Researcher: An aspartate sits on a helix beside a pair of arginines in our target, the 2,5-diamino-6-ribosylamino-4(3H)-pyrimidinone 5'-phosphate reductase from the Stenosarchaea group. The binder is a nanobody.

The target sequence is: MRPYVIINAAMSADGKLATRERKQTKISGPDDFLRVDRLRADSDAIMVGIGTILSDDPSLRLKSDEYAAVRKAGGKDPHPMRVVIDSAARMPADGDMFKKGLGRVVVFVSDKAPKEKCDALREKATVISAGKESVDLAVVLDELAKLGVDKLMVEGGATLLWSFFSSGLFDEIRIYIGALIIGGKDAPTFADGAGFTDPEEFTRLSLKNIEKIDDGVLLTWIKKA

The starting nanobody is: EVQLVESGGGLVQPGGSLTLSCAASGSILSVEVMAWYRQAPGKKRELVAGININGRTNYMDSVKGRFTISRDNAKNSVYLQMNSLRAEDTAVYYCTAYATAGGRNYSDIYWGQGTLVTVSS

Computed backbone of the complex, before any changes:
């Protein structure tokens, strides 16, 4: 049985995640950042793709000491597991993910990942092979369930998100729509990839909640069966 | 809204026992963690014991073997059995819950008003 998967992202009012130059753009305000930290606190694991690691060098840490203390009070690690999807084992060994006290790191690679790079990562992380040419998300989710992950938060980037949408291996979407227009036909969107062209194949959603946060809006969608 | 009400505090002699109770009420979808914190005069608030929905517990070192935390998931209630009480256990004890209120899709931390425990001859 796979984890419950919550996809979380922020986009502009015109649906862009970043500029066409693919530089990170601040879309969330302070209350939305607090909301994201609460979602991290509720999650057993937080996942990103290698592209986000290479561009942003994120820590994926839970920022609130109070929420970390609550997790500890409940007998859990104070920080959620942090998961990277990295088919070719490109993750640098000296990034912010590896600073001490931030929670366990798990890296999923494909069979094609170079052994030397995997061995280097194993000094600081658990490295699991999940797929021949590229990482297979169905295998990833099964492995995460074996590791005790019941709730998985996926933070992006755009390629990883499309993999979840196209495979249907998600349950819930939380999307913050910020009060700005980014524009650009080549700017990354929430669901970049091959895309569906047949309306019968479109992923269908049910609206669960609408909430104004800062100057924007949070939409919560549930995947229809 | 989630509300927490503590009871069971009081005055007790060293070596004595007390049971603290706390119930969460209101519109509640789930209560993942319930815990007891305490604050003595001039000190910072500290975790005493916590218990998650599956019964997994955590205790501060100084109370292990003397205090037992338990919960009743059907009543959204948590209990703290305090045995072999010592003068240093004197504090205001606060109930907390990490809970999802009805109509929400996130958890938050809720606190009670506290109940005083005094251990004195």
């Amino acid at each position: 049985m796979r984890p419950y998967v919550i996809i979380n992202a922020a986009m502009s009012a015109d649906g862009k995640l970043a500029t066409r130059e693919r530089k990170q753009t601040k879309i969330s305000g302070p209350d939305d950042f607090l909301r994201v930290d609460r979602l991290r606190a509720d999650s057993d694991a937080i996942m990103v793709g290698i592209g986000t690691i290479l561009s942003d060098d994120p820590s994926l840490r839970l920022k609130s000491d109070e929420y970390a203390a609550v997790r500890k009070a409940g007998g859990k690690d104070p920080h959620p597991m942090r998961v990277v999807i990295d088919s070719a084992a490109r993750m640098p060994a000296d990034g912010d993910m590896f600073k001490k006290g931030l929670g366990r790191v798990v890296v999923f690679v494909s069979d094609k990942a170079p052994k030397e790079k995997c061995d280097a990562l194993r000094e600081k992380a658990t490295v699991i092979s999940a797929g021949k040419e590229s990482v297979d998300l169905a295998v990833v989710l099964d492995e995460l369930a074996k590791l005790g992950v019941d709730k998985l938060m996926v933070e992006g980037g755009a390629t990883l998100l499309w993999s979840f949408f196209s495979s249907g291996l998600f349950d819930e979407i939380r999307i913050y729509i910020g009060a700005l227009i980014i524009g650009g036909k080549d700017a990354p969107t929430f669901a970049d990839g091959a895309g569906f062209t047949d309306p019968e194949e479109f992923t269908r959603l049910s609206l669960k909640n609408i909430e104004k946060i800062d100057d924007g809006v949070l939409l919560t969608w549930i995947k229809k069966a | 809204e989630v509300q927490l009400v503590e009871s069971g505090g009081g005055l007790v002699q060293p070596g004595g026992s007390l049971t603290l109770s706390c119930a969460a009420s209101g519109s509640i979808l789930s209560v993942e963690v319930m815990a007891w914190y305490r604050q003595a005069p001039g000190k910072k608030r500290e975790l005493v014991a916590g218990i998650n929905i599956n019964g997994r517990t955590n205790y501060m070192d100084s109370v292990k073997g003397r205090f037992t935390i338990s919960r009743d998931n059907a009543k959204n209630s948590v209990y703290l059995q305090m045995n072999s009480l010592r003068a240093e256990d004197t504090a205001v004890y606060y109930c907390t819950a990490y809970a999802t209120a009805g109509g929400r899709n996130y958890s938050d931390i809720y606190w009670g008003q506290g109940t005083l425990v005094t251990v004195s001859s």

How do they meet?

Modeller: Every structure and binding outcome here is computed, and none is measured. Numbering runs sequentially along each chain, not by an antibody scheme. That aspartate is the target's Asp42. The nanobody's CDR3 loop covers it, along with target Arg38, Glu66, Tyr67 and Val70, while CDR2 meets the end of a helix, from target Lys72 to Gly75.

Researcher: What does Ile109Thr do in the nanobody's CDR3?

Modeller: Ile109 rests against the target's Glu66, Tyr67 and Val70. The variant is predicted to bind more weakly than the starting design, which remains the incumbent. No reliable pose emerges, but the smaller, more polar threonine probably covers this largely nonpolar patch less well.

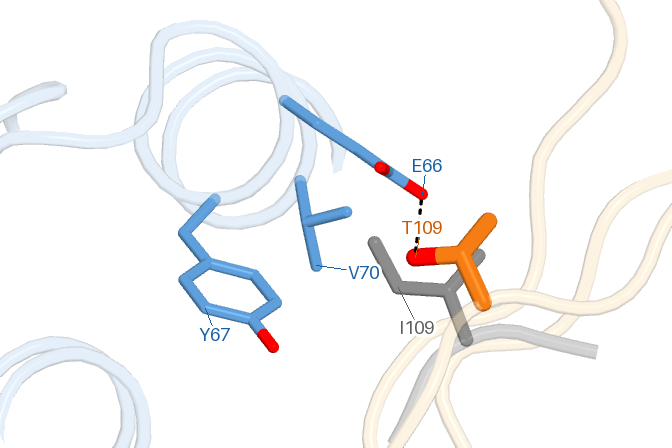
Ile109Thr beside target Glu66, Tyr67 and Val70, with the old side chain gray, the new one orange and target residues blue. Dashes in these pictures mark polar contacts in a single prediction; the discussion ignores those that don't recur across predictions.

Researcher: And Arg56Ser, in CDR2?

Modeller: Arg56 lies against target Gly75 and hydrogen-bonds to its backbone. The change is predicted to be neutral and is not kept. Serine only grazes target Gly74, while a salt bridge appears between binder Glu32 and target Lys76, possibly offsetting the lost bond.

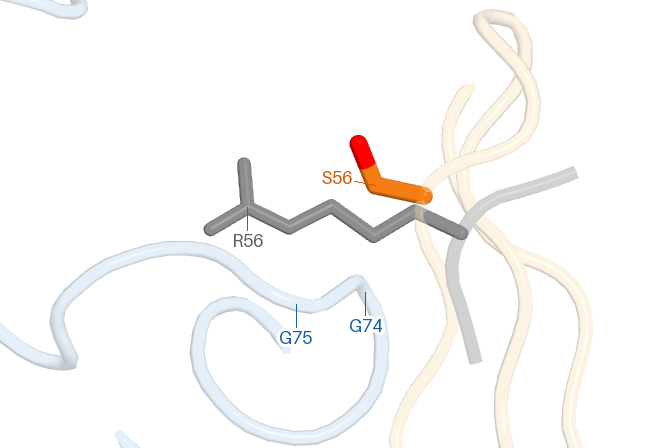
Arg56Ser near target Gly74 and Gly75.

Researcher: What about Tyr98Ile, in CDR3?

Modeller: Tyr98 hydrogen-bonds to target Asp42 and leans on target Tyr67 and Val70. With isoleucine, the design ranks far worse than the incumbent. Its placement is uncertain, but isoleucine has neither the ring nor the hydroxyl, so it presumably cannot serve both contacts.

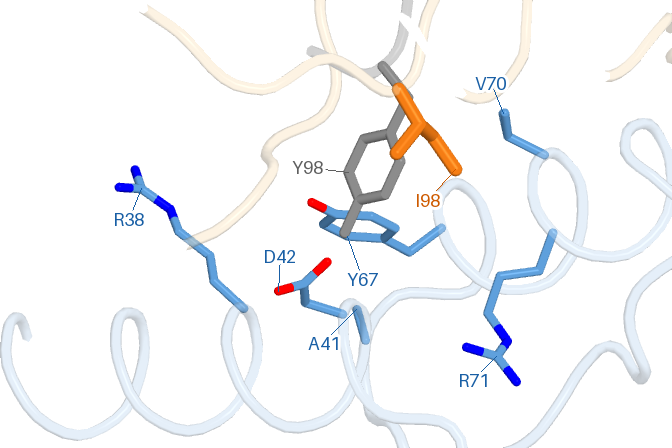
Tyr98Ile among target residues including Asp42, Tyr67 and Val70.

Researcher: How does Tyr106Phe fare in the same loop?

Modeller: Tyr106 sits against target Arg38. This step ranks about level, so the incumbent stays. Phenylalanine keeps the contact, suggesting that the hydroxyl contributes little here.

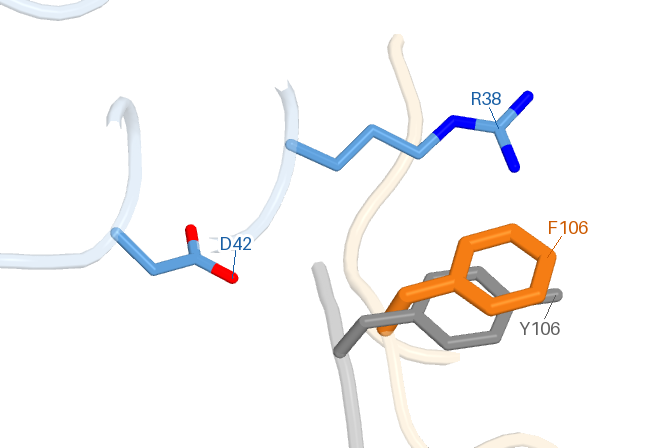
Tyr106Phe with target Arg38 and Asp42.

Researcher: What happens with Gly50Gln, in CDR2?

Modeller: Gly50 just brushes target Ala73. The variant is expected to be a much weaker binder and is dropped. There is no dependable pose to inspect, but glycine may leave room for the target helix that glutamine would take up.

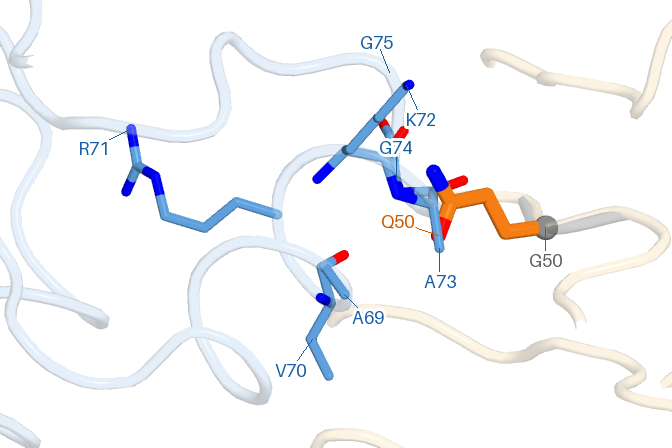
Gly50Gln laid onto the earlier design's pose, beside target Ala69 through Gly75.

Researcher: And Tyr98Arg + Ser107Thr together?

Modeller: Tyr98 spans the target's Asp42, Tyr67 and Val70, and Ser107, also in CDR3, hydrogen-bonds to Asp42 through its backbone. The pair comes out far behind in the prediction, with no trustworthy pose. Losing the tyrosine is a plausible cause, though this step cannot separate the two changes.

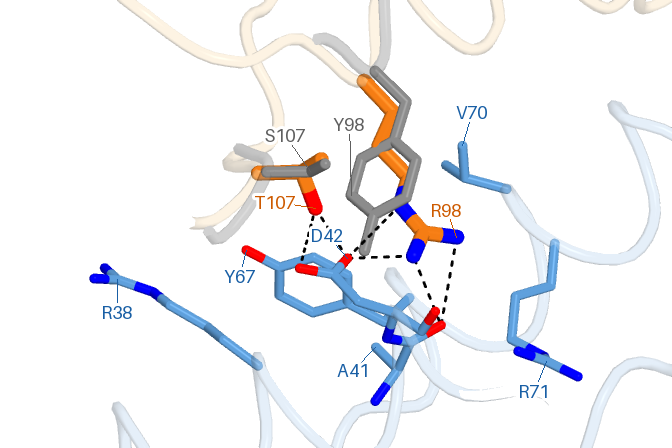
Tyr98Arg + Ser107Thr with target residues including Arg38, Asp42, Tyr67 and Val70.

Researcher: What does Arg56Gly do?

Modeller: It removes the side chain that bonds to the backbone of target Gly75. Predicted binding is about unchanged, and the incumbent stands. Glycine makes only glancing contact with target Gly74, so, as with serine, the arginine's bond appears dispensable.

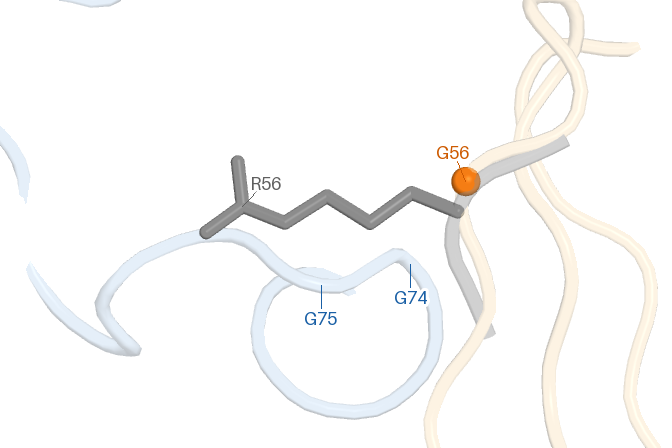
Arg56Gly near target Gly74 and Gly75.

Researcher: How about Tyr106Arg?

Modeller: This replaces the ring lying on target Arg38. It is predicted to be neutral and is not carried forward. The new arginine still lies against Arg38 despite their like charges, and binder Asp108 loses its hydrogen bond to target Tyr67. The position seems tolerant of quite different side chains.

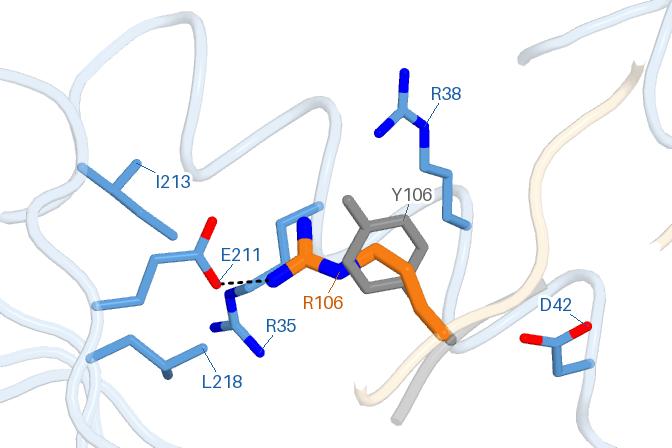
Tyr106Arg amid target residues including Arg35, Arg38, Asp42 and Glu211.

Researcher: And Tyr98Val?

Modeller: The tyrosine again gives up its bond to target Asp42 and its packing against Tyr67 and Val70. The design is predicted to bind far more weakly. It cannot be placed with confidence, and valine probably shares isoleucine's limitation: it is hydrophobic, but short and without a polar tip.

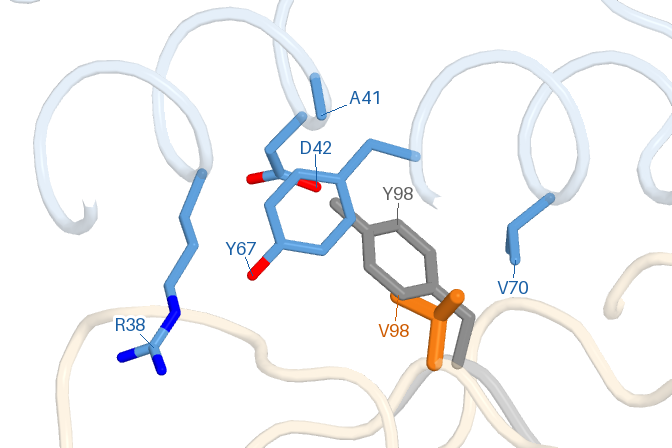
Tyr98Val with target Arg38, Ala41, Asp42, Tyr67 and Val70.

Researcher: What comes of Arg56Tyr?

Modeller: The incumbent still has arginine there, touching and hydrogen-bonding to target Gly75. Tyrosine is predicted to bind more tightly, and this design becomes the incumbent. The new residue lies across target Gly74 and Gly75. Glycines leave their backbone exposed, and a flat ring likely covers it better than arginine, serine or glycine can.

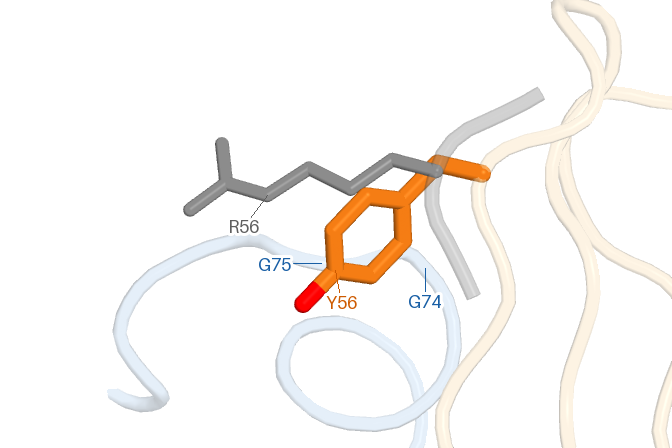
Arg56Tyr beside target Gly74 and Gly75.

Researcher: On that background, what about Asn52Gln + Asn58His, in CDR2?

Modeller: Asn52 touches target Gly74 and hydrogen-bonds to its backbone, while Asn58 bonds to the backbone of target Lys72. The pair ranks far worse and is discarded. No pose is convincing. Backbone bonds need precise geometry, so the longer glutamine may overshoot, but either change could be responsible.

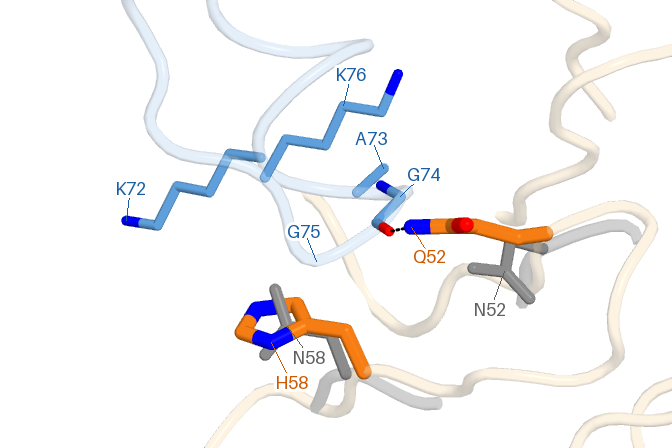
Asn52Gln + Asn58His along target Lys72 through Lys76.

Researcher: What does Ser107Arg do?

Modeller: In the incumbent, Ser107 only skims the target's Arg38, Asp42 and Tyr67. The change is predicted to be beneficial and is kept alongside Tyr56. Arg107 presses against Asp42 and forms a salt bridge with it, so its reach and positive charge probably explain the gain.

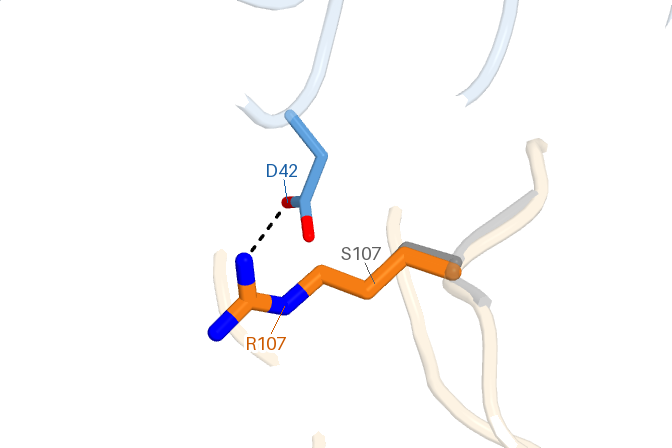
Ser107Arg with target Asp42.

Researcher: And next door, Tyr106Glu?

Modeller: Tyr106 still rests on target Arg38. The variant comes out ahead in the prediction and takes over as incumbent. Glu106 contacts target Arg38 and Asp42 and forms a salt bridge with target Arg174. Binder Tyr98 shifts its hydrogen bond from Asp42 to the backbone of target Ala41, while binder Asn105 and Trp111 lose their bonds to target Arg174 and Glu66, respectively. With phenylalanine and arginine both neutral, negative charge near the target's arginines is the likely advantage.

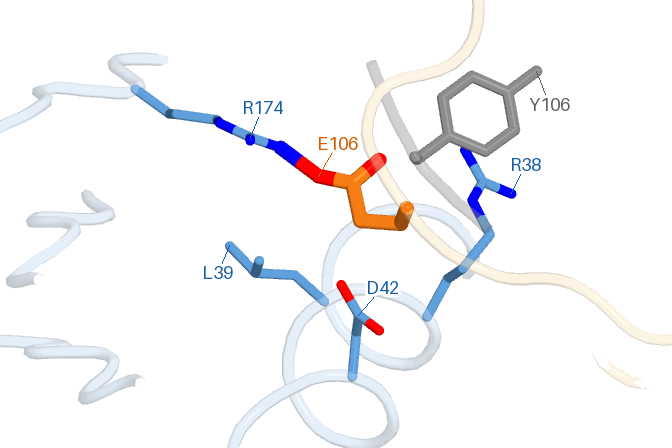
Tyr106Glu with target Arg38, Leu39, Asp42 and Arg174.

Researcher: How does Asn58Tyr + Asp108Arg compare?

Modeller: Asn58 bonds to the backbone of target Lys72 and touches Ala73. In CDR3, Asp108 contacts target Arg38 and hydrogen-bonds to Tyr67. The variant is expected to be a stronger binder, and both changes are kept. Tyr58 lies on target Lys72 and Ala73, while Arg108 sits against Arg38, a like-charge pairing that does not explain a gain.

Elsewhere, binder Tyr98 returns from target Ala41 to Asp42, binder Asn105 bonds to target Arg174 and Thr220, and binder Glu106 loses its Asp42 and Arg174 contacts. The new ring or the restored bonds may help, but neither change can be credited alone.

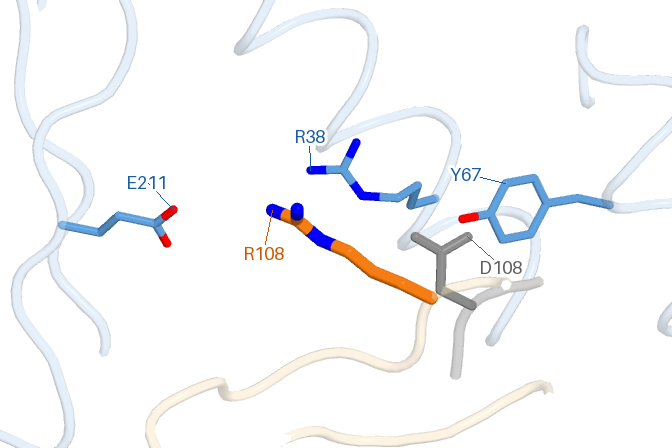
Asp108Arg with target Arg38, Tyr67 and Glu211.

Researcher: What about Tyr58Leu?

Modeller: Tyr58 covers target Lys72 and Ala73. Leucine is predicted to be strongly deleterious, so tyrosine stays. The pose is unresolved, but leucine may offer neither tyrosine's flat face nor the hydrogen bond that asparagine makes there.

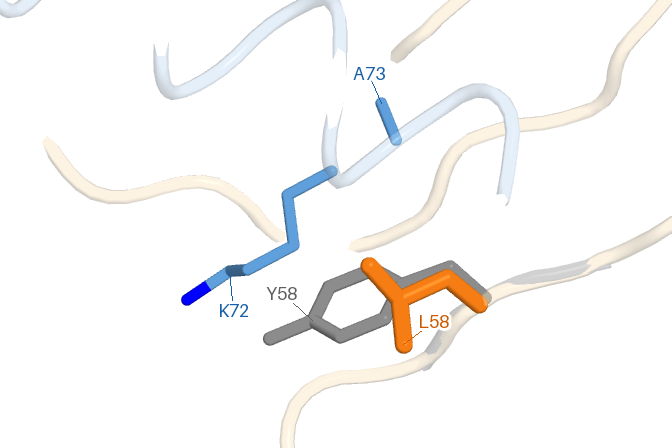
Tyr58Leu laid onto the earlier design's pose, beside target Lys72 and Ala73.

Researcher: Which design is best overall?

Modeller: The one carrying Arg56Tyr + Asn58Tyr + Tyr106Glu + Ser107Arg + Asp108Arg. It ranks far better than the start, and its interface is predicted with confidence.

Its sequence is: EVQLVESGGGLVQPGGSLTLSCAASGSILSVEVMAWYRQAPGKKRELVAGININGYTYYMDSVKGRFTISRDNAKNSVYLQMNSLRAEDTAVYYCTAYATAGGRNERRIYWGQGTLVTVSS

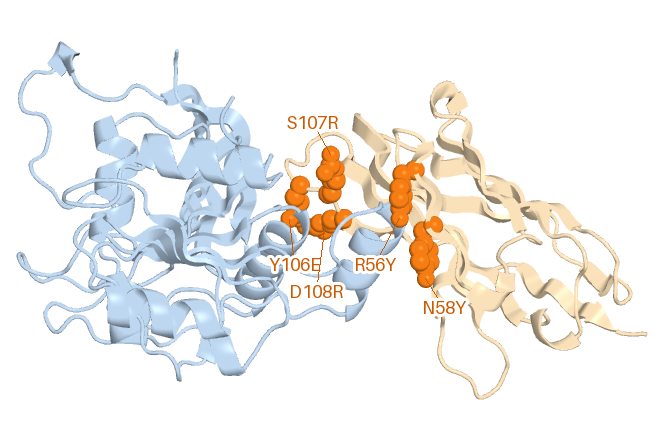
The whole final complex, with the target pale blue, the binder pale orange and side chains that differ from the start as orange spheres.

Researcher: So what does this target want from a binder?

Modeller: The predictions favor a core of binder Tyr98 and Ile109 over target Tyr67 and Val70, with Tyr98 also bonding to Asp42. At the helix end, from target Lys72 to Gly75, they favor flat rings, with tyrosines at binder positions 56 and 58 and Asn52 retained for its bond to the target backbone. Binder Val33, Leu47, Asn105 and Trp111 add contacts whose importance is untested.

Around target Asp42, they favor complementary charges: binder Arg107 for the aspartate, and binder Glu106, which pairs with target Arg38 in the final model. Binder Arg108 is supported only in company with Tyr58.

They argue against replacing Tyr98, putting threonine at 109 or leucine at 58, filling the space at Gly50 with glutamine, or combining Gln52 with His58.